Mutations in a nanobody against a Flavobacterium Hpt domain-containing protein

The target is an Hpt domain-containing protein from Flavobacterium.

Target sequence: MKEIPNLEYINQLSKANLELKKRLITVLKTEFPNEVKIYETNMASYHYKEAAENVHKLKHKIALLGLEKGYDITRNFEEQLKKDRNESQGEFEKILINIKIFLDKL

Starting nanobody, numbered sequentially along the chain: EVQLVESGGGVVQPGGSLRLSCVASRIDSDINLRAWYRQTPGNQRDWLATILGEDVTNYADSVKGRFTVSRDNAKNTVYLQMNSLRPEDTALYYCRDEVYRYWGQGTLVTVSS

Predicted complex (target, then binder):
């Protein structure tokens, strides 16, 4: 079954505290696009070790959005980049597109 | 891999205070979301407090006003200051990284005369 981004975990963490929930969503809507942009620049320049740090930070955002399989794909891709490999790039970038679509509707 | 180590538990009289510490093994994330939980025998772990970044906090009603969560980013440490302790605060206290969902091993607090 295909995973979709969701707020179930963020709701659990927020404990009905609207300030905390709003802060988490604001951080995601602000930092996710910025980190993706830096990731794309590093990949285009073949700076895979720098890209791995971008992927590491994106992994946290993927976890907050409840994507368990996406988290595993991202961890694997991060490790590939540290070894100058990129086999999972396509899978990872599909996750990023799905998250962008989700965050834009919020 | 992030490991969390709690410390500061012990035996204290009712009305007393303790400060718990949670040290993370490395700096890991631009989302700094840490929480404290506690567990009494035969019960589920109860959420107590959460801190996001340096200044956004949330507390369970049962501890609001008595417990304060804070962070020292230079030491990669989150604290739980517990004041006005009661016998019902006796529990095993856990720190959790809410992003990676990691638990520490816990530190025991006993409030007893």
């Amino acid at each position: 079954m295909k995973e979709i981004p969701n707020l179930e975990y963020i709701n659990q963490l927020s404990k009905a505290n609207l300030e905390l929930k709003k802060r988490l969503i604001t951080v995601l809507k602000t930092e996710f696009p910025n980190e993706v942009k830096i990731y794309e620049t590093n990949m285009a320049s073949y700076h895979y070790k720098e890209a791995a740090e971008n992927v590491h930070k994106l992994k946290h955002k993927i976890a907050l959005l409840g994507l368990e399989k996406g988290y595993d794909i991202t961890r694997n891709f991060e490790e590939q980049l540290k070894k100058d490999r990129n086999e999972s790039q396509g899978e990872f970038e599909k996750i990023l597109i799905n998250i962008k679509i989700f965050l834009d509707k919020l | 891999e992030v490991q969390l180590v709690e410390s500061g538990g012990g035996v204290v009289q009712p009305g007393g205070s303790l400060r718990l510490s949670c040290v993370a093994s490395r700096i890991d994330s631009d989302i700094n979301l840490r929480a404290w939980y506690r567990q009494t025998p035969g019960n589920q772990r109860d959420w107590l407090a959460t801190i996001l970044g340096e200044d956004v906090t949330n507390y369970a009603d049962s501890v609001k006003g008595r417990f304060t969560v804070s962070r020292d980013n230079a030491k990669n440490t989150v604290y739980l200051q517990m004041n006005s302790l009661r016998p019902e605060d006796t529990a095993l206290y856990y720190c959790r990284d809410e992003v990676y969902r990691y638990w520490g091993q816990g530190t025991l607090v006993t409030v007893s005369s």

Nothing here is measured in a lab: every structure and every effect is a computed prediction.

1. The first mutant has arginine in place of the binder's Ser29, glycine in place of Asn58 and asparagine in place of Arg101. Predicted affinity decreases sharply. In the starting design, Asn58 in CDR2 hydrogen-bonds to target Asn17 and the backbone of target Ser14, while Arg101 in CDR3 lies against target Tyr9. The mutant cannot be placed reliably. Glycine has no side chain to make those bonds, which may contribute, but its effect is not isolated.

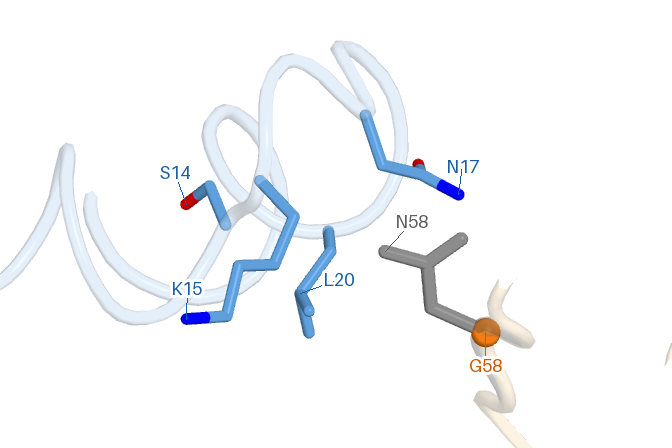
Glycine in place of Asn58 near target Ser14, Lys15 and Asn17, with the old side chain gray, the new residue orange and target residues blue. Each close-up shows one of several predicted models, with close polar atoms joined by dashes; only those that persist from model to model count as bonds in the text.

2. Serine in place of Asp28, aspartate in place of Ser29 and aspartate in place of Asn32, all in CDR1, give a predicted gain. None of the old residues has a steady partner on the target. Asp29 now forms a salt bridge with target Lys57, and binder Asp30 no longer sits near the like charge of target Glu35. Better charge matching is a plausible reason, though no single mutation can be credited. All three are carried forward.

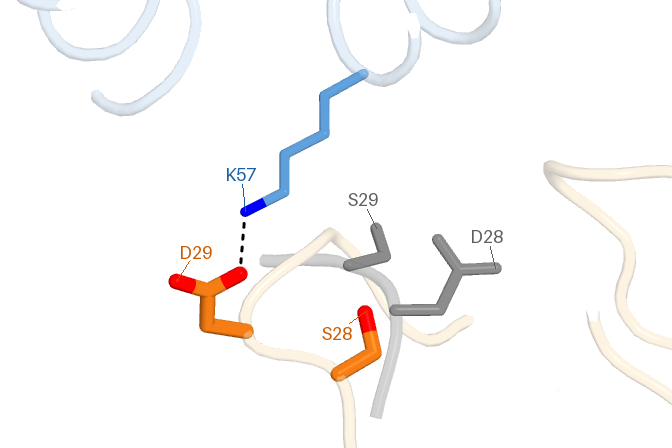
Aspartate in place of Ser29 and serine in place of Asp28, with target Lys57.

3. With glycine in place of Asp30, asparagine in place of Leu52 and alanine in place of Val56, predicted affinity decreases greatly. In the best design so far, Asp30 pairs with target Lys61, Leu52 rests on target Leu20, Arg23 and Leu24, and Val56 covers part of the same helix. No dependable binding mode emerges, perhaps because a salt bridge and much of CDR2's nonpolar surface go at once.

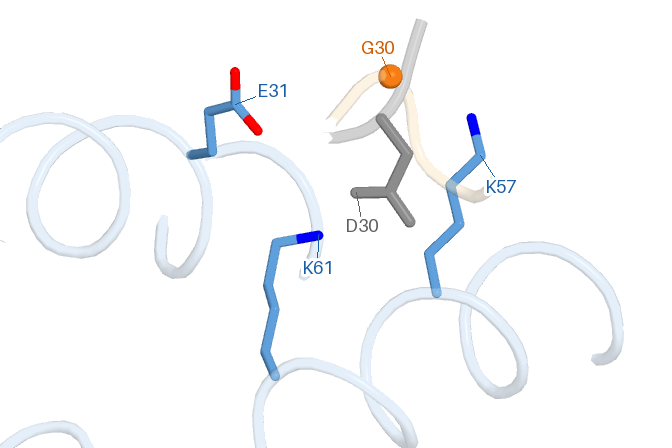
Glycine in place of Asp30, with target Glu31, Lys57 and Lys61.

4. Arginine in place of Ile31, glutamate in place of Asp55 and tyrosine in place of Thr57 bring a large predicted loss. Arg31 gains a salt bridge to target Glu31 but gives up isoleucine's contact with target Leu28. Glu55 keeps the bridge to target Arg23, and Tyr57 adds contacts along target Asn17, Glu19, Leu20 and Arg23. However, the binder shifts, and its Asp29 and Asp30 lose their bridges to target Lys57 and Lys61. The new contacts apparently fail to make up for the disturbance.

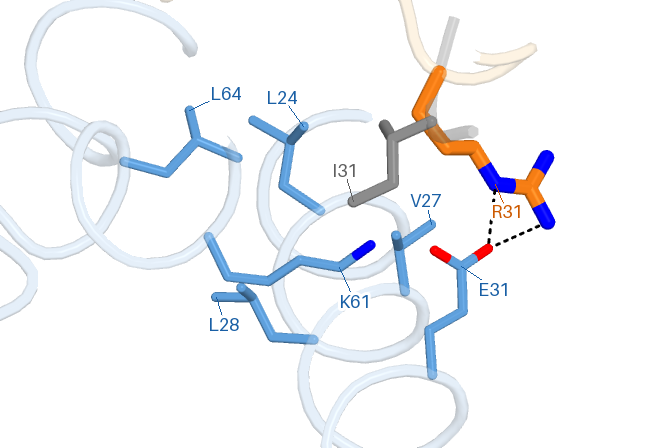
Arginine in place of Ile31, with target Val27, Leu28, Glu31 and Leu64.

5. Leucine in place of Val99, in CDR3, leaves predicted affinity essentially unchanged. The longer side chain keeps its contact with target Leu64 and also reaches target His60. Meanwhile, binder Asp29 switches from target Lys57 to Lys61, and binder Asp30 trades contact with target Lys57 for Glu31. Either aliphatic residue seems to fit, and valine stays.

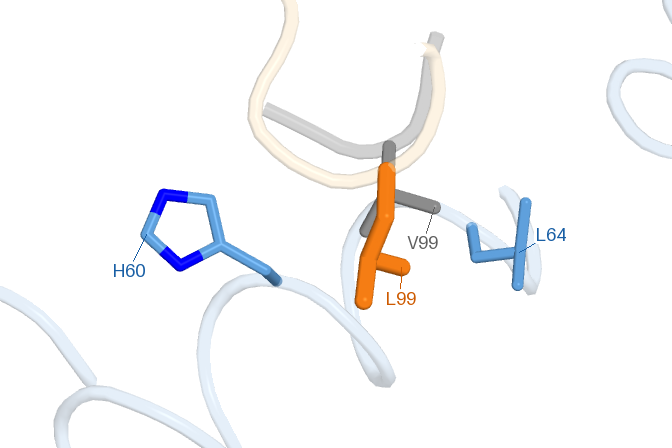
Leucine in place of Val99, with target His60 and Leu64.

6. This mutant combines serine in place of Asp30, leucine in place of Arg96 and phenylalanine in place of Tyr100. The predicted loss is large. Ser30 offers target Lys61 a hydrogen bond instead of a salt bridge. In CDR3, Leu96 loses arginine's glancing contact with target Tyr9, and the ring at 100 goes from target His56 and His60 to Lys59, His60 and Tyr71. The missing charge pair and the missing tyrosine hydroxyl may both matter.

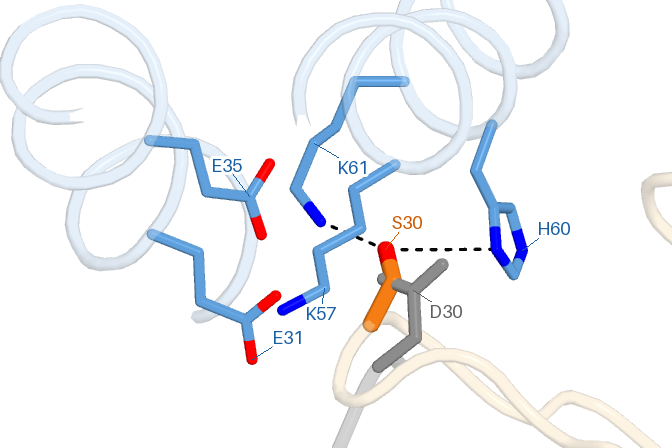
Serine in place of Asp30, with target Glu31, Glu35, Lys57 and Lys61.

7. With phenylalanine in place of Tyr100 as the only mutation, predicted affinity decreases. The ring again leaves target His56 and lies against target Lys59, His60 and Tyr71, while binder Asp29 loses its bridge to target Lys57. Only a hydroxyl is removed, so that polar group probably helps seat the ring by the target's histidines.

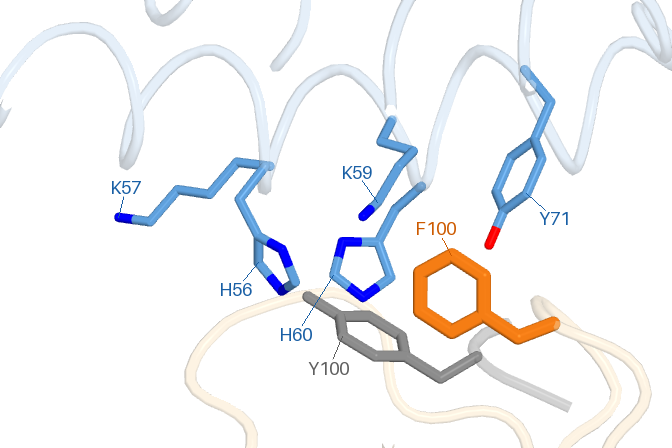
Phenylalanine in place of Tyr100, with target His56, Lys59, His60 and Tyr71.

8. Serine in place of Asp30, threonine in place of Val56 and glycine in place of Arg101 produce a predicted loss. The salt bridge to target Lys61 again becomes a hydrogen bond, and binder Asp29 parts from target Lys57. Thr56 still meets target Leu20 and Arg23 but not Glu19, and Gly101 only grazes target Tyr9. Weaker charge pairing and a less covered Tyr9 are both possible causes.

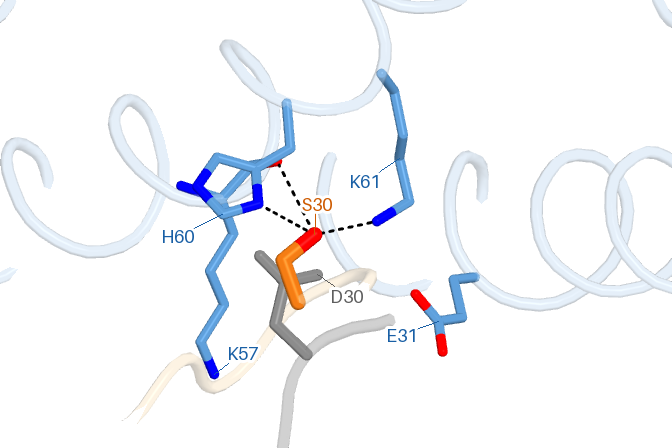
Serine in place of Asp30, with target Glu31, Lys57, His60 and Lys61.

9. Next come threonine in place of Asp29, leucine in place of Asp30 and asparagine in place of Thr57. Predicted affinity decreases steeply. The two aspartates pair with target Lys57 and Lys61 in the best design so far, whereas Thr57 only brushes target Asn17. The mutant's placement is uncertain, but removing both acids from beside the lysines seems the likelier cause.

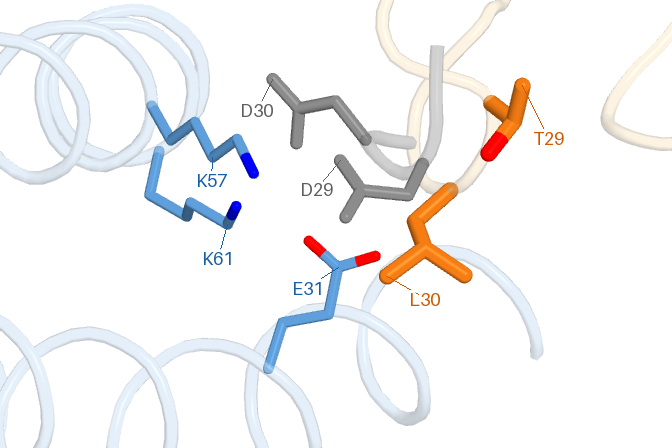
Leucine in place of Asp30 and threonine in place of Asp29, with target Glu31, Lys57 and Lys61.

10. With glutamate in place of Val56, predicted affinity increases. This CDR2 residue keeps valine's contacts with target Glu19, Leu20 and Arg23 and adds a salt bridge to Arg23. Glutamate's methylene groups can pack while its tip pairs with arginine, which appears to outweigh a loosened contact between binder Val99 and target Leu64. This mutant becomes the best design so far.

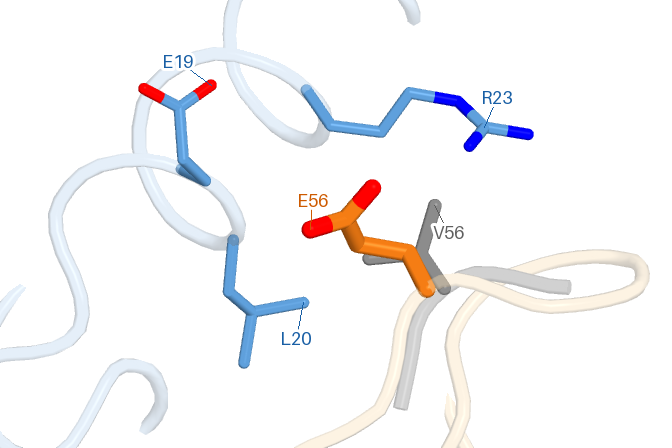
Glutamate in place of Val56, with target Glu19, Leu20 and Arg23.

11. Aspartate in place of Glu54 causes a large predicted loss. Glu54 has no steady contact with the target, and the mutant yields no trustworthy complex, so contacts do not explain the result. The shorter side chain might alter the shape of CDR2, but that is conjecture.

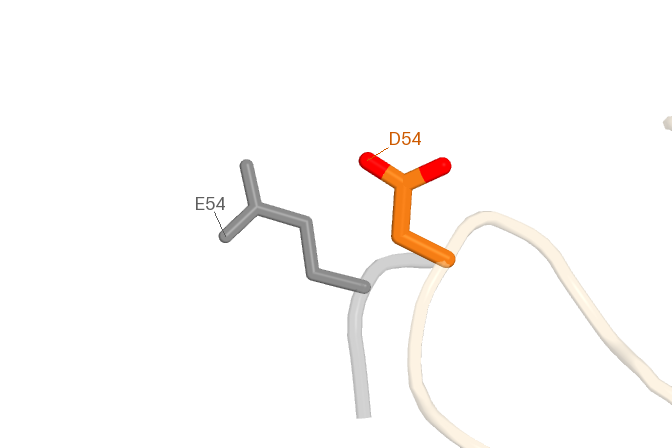
Aspartate in place of Glu54, with no target residue close enough to draw.

12. Tyrosine in place of Asp30, glutamine in place of Tyr100 and methionine in place of Arg101 decrease predicted affinity sharply. The old residues supply a salt bridge to target Lys61, a ring against target His60 and cover for target Tyr9. The new contacts cannot be read with confidence; disturbing CDR1 and CDR3 together may remove too much support.

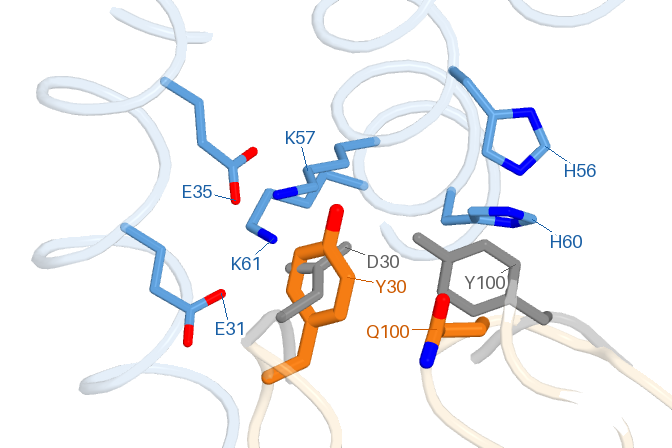
Tyrosine in place of Asp30 and glutamine in place of Tyr100, with target Glu31, Lys57, His60 and Lys61.

13. The mutations here are leucine in place of Ile31, valine in place of Leu52 and histidine in place of Tyr100, and the result is a large predicted loss. Beforehand, Ile31 sits on target Val27 and Leu28, Leu52 on target Leu20, Arg23 and Leu24, and Tyr100 on target His60. The mutant has no well-defined position. Since residues 31 and 52 stay nonpolar and 100 stays aromatic, exact shape may matter at one or more of them.

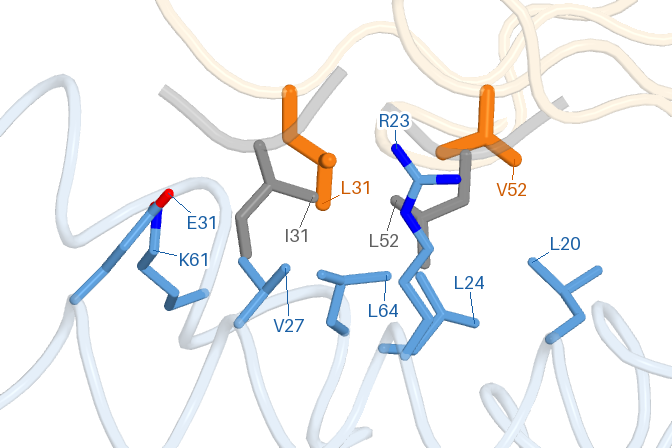
Leucine in place of Ile31 and valine in place of Leu52, with target Leu20, Arg23, Leu24 and Val27.

14. Phenylalanine in place of Tyr100 is tried again, now alongside Glu56, and predicted affinity decreases greatly. The ring keeps target His60 and adds target Lys59 and Tyr71. Binder Ile31 gains contact with target Lys61 and Leu64, and binder Val99 with Leu64. These added contacts do not explain the loss, but both isolated comparisons favor tyrosine.

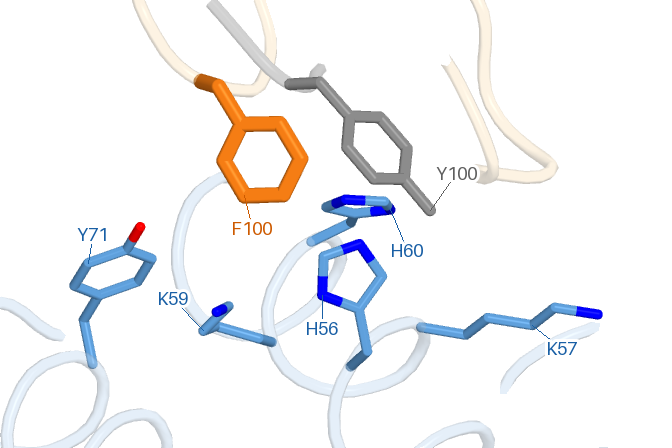
Phenylalanine in place of Tyr100, with target His56, Lys57, Lys59, His60 and Tyr71.

15. In CDR2, arginine in place of Thr50, methionine in place of Leu52 and lysine in place of Asn58 give a large predicted loss. Thr50 and Leu52 both touch target Leu20 in the best design so far, and Asn58 hydrogen-bonds to target Ser14 and Asn17. The modelled complex is unreliable. Two long, positive side chains could crowd this patch or repel target Arg23.

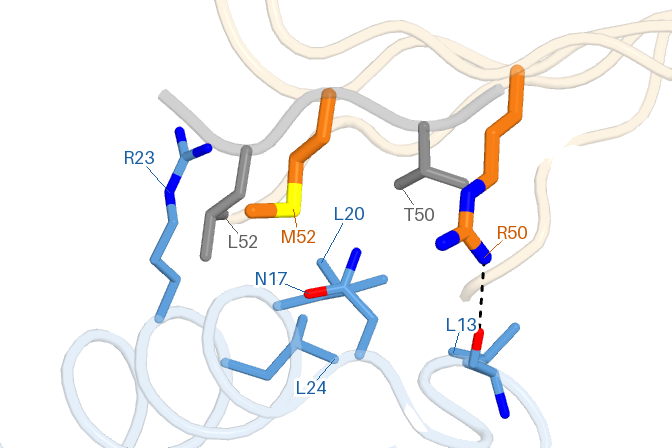
Methionine in place of Leu52 and arginine in place of Thr50, with target Asn17, Leu20, Arg23 and Leu24.

16. CDR1 receives glutamate in place of Asp30, serine in place of Ile31 and phenylalanine in place of Leu33. Predicted affinity decreases by a wide margin, and no convincing arrangement is found. Glutamate keeps the charge facing target Lys61, but serine probably cannot cover target Val27 and Leu28 as isoleucine does. Phenylalanine may also be too bulky where Leu33 meets target Leu13.

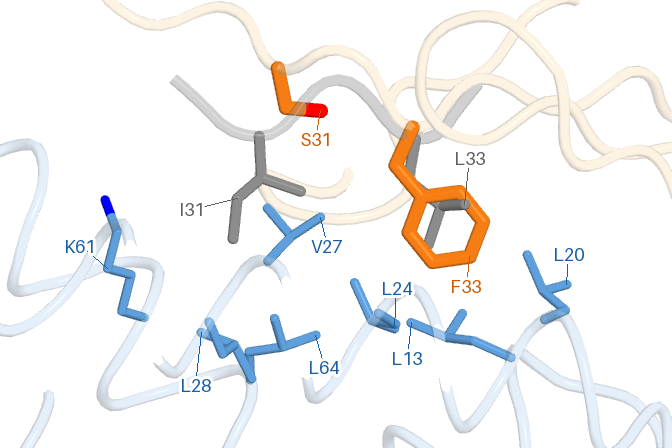
Serine in place of Ile31 and phenylalanine in place of Leu33, with target Leu13, Leu24, Val27 and Leu28.

17. Lysine in place of Asp30, threonine in place of Glu56 and leucine in place of Val99 give a predicted gain. Lys30 lies against target Glu31, removing a like-charge pairing. Binder Asp29 leaves target Lys57 and takes over the bridge to Lys61, though it now sits near target Glu35. Thr56 holds target Arg23 by a hydrogen bond instead of a salt bridge, and Leu99 settles against target His60 and Leu64, which valine only skims. Binder Ile31 also reaches target Glu31, while binder Glu98 loses its backbone hydrogen bond to target Tyr9. Rearranged charges and fuller packing may account for the gain, but the mutations are not separated, and Leu99 alone is neutral in mutant 5. All three are carried forward.

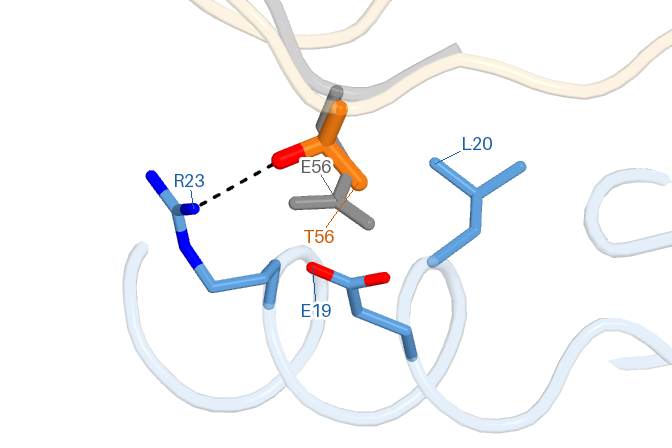
Threonine in place of Glu56, with target Glu19, Leu20 and Arg23.

18. Proline in place of Leu52 brings a large predicted loss. Leucine spans target Leu20, Arg23 and Leu24, and with proline the binder has no clear placement. Proline has less reach and restricts the backbone, so it may both uncover this patch and distort CDR2.

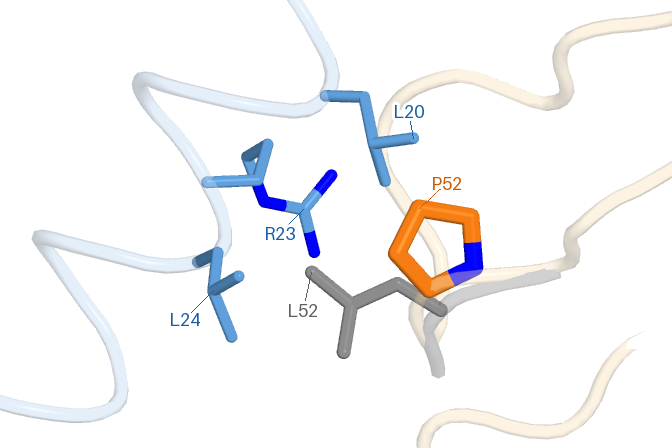
Proline in place of Leu52, with target Leu20, Arg23 and Leu24.

The best design overall is mutant 17, with a confidently modelled interface and a large predicted gain over the start. It differs from the starting nanobody by Ser28, Asp29, Lys30, Asp32, Thr56 and Leu99.

Final sequence: EVQLVESGGGVVQPGGSLRLSCVASRISDKIDLRAWYRQTPGNQRDWLATILGEDTTNYADSVKGRFTVSRDNAKNTVYLQMNSLRPEDTALYYCRDELYRYWGQGTLVTVSS

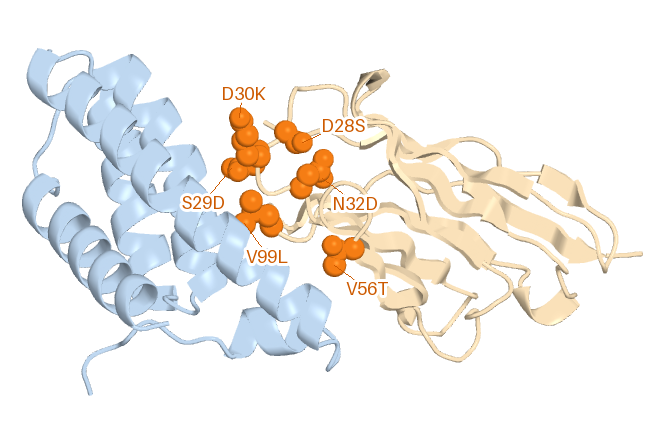
The whole final complex, with the target pale blue, the binder pale orange and side chains that differ from the start as orange spheres.

Against this target, the predictions favor a center of well-fitted aliphatic side chains: binder Leu52 on target Leu20, Arg23 and Leu24, Ile31 on target Val27 and Leu28, Leu33 on target Leu13, and leucine or valine at 99 by target Leu64. Of these, only Leu52 is shown to matter by a single mutation, and only against proline. Beside target His60, tyrosine is preferred to phenylalanine at binder position 100.

Around that center, they favor complementary polar groups. These are an aspartate at binder position 29 or 30 for target Lys61, and Asp55 plus glutamate or, in the final combination, threonine at 56 for target Arg23. Lysine at 30 suits target Glu31 in a design where Asp29 supplies the salt bridge. Every improved design also keeps Asn58 by target Ser14 and Asn17, and Arg101 on target Tyr9, though neither is tested alone.

The predictions argue against proline at binder position 52, phenylalanine at 100 and aspartate at 54, even though Glu54 has no steady target contact. With less certainty, since the mutations come in groups, they also disfavor removing the acids at both 29 and 30, placing a polar or charged residue at 31, and putting long, positive side chains at 50 and 58.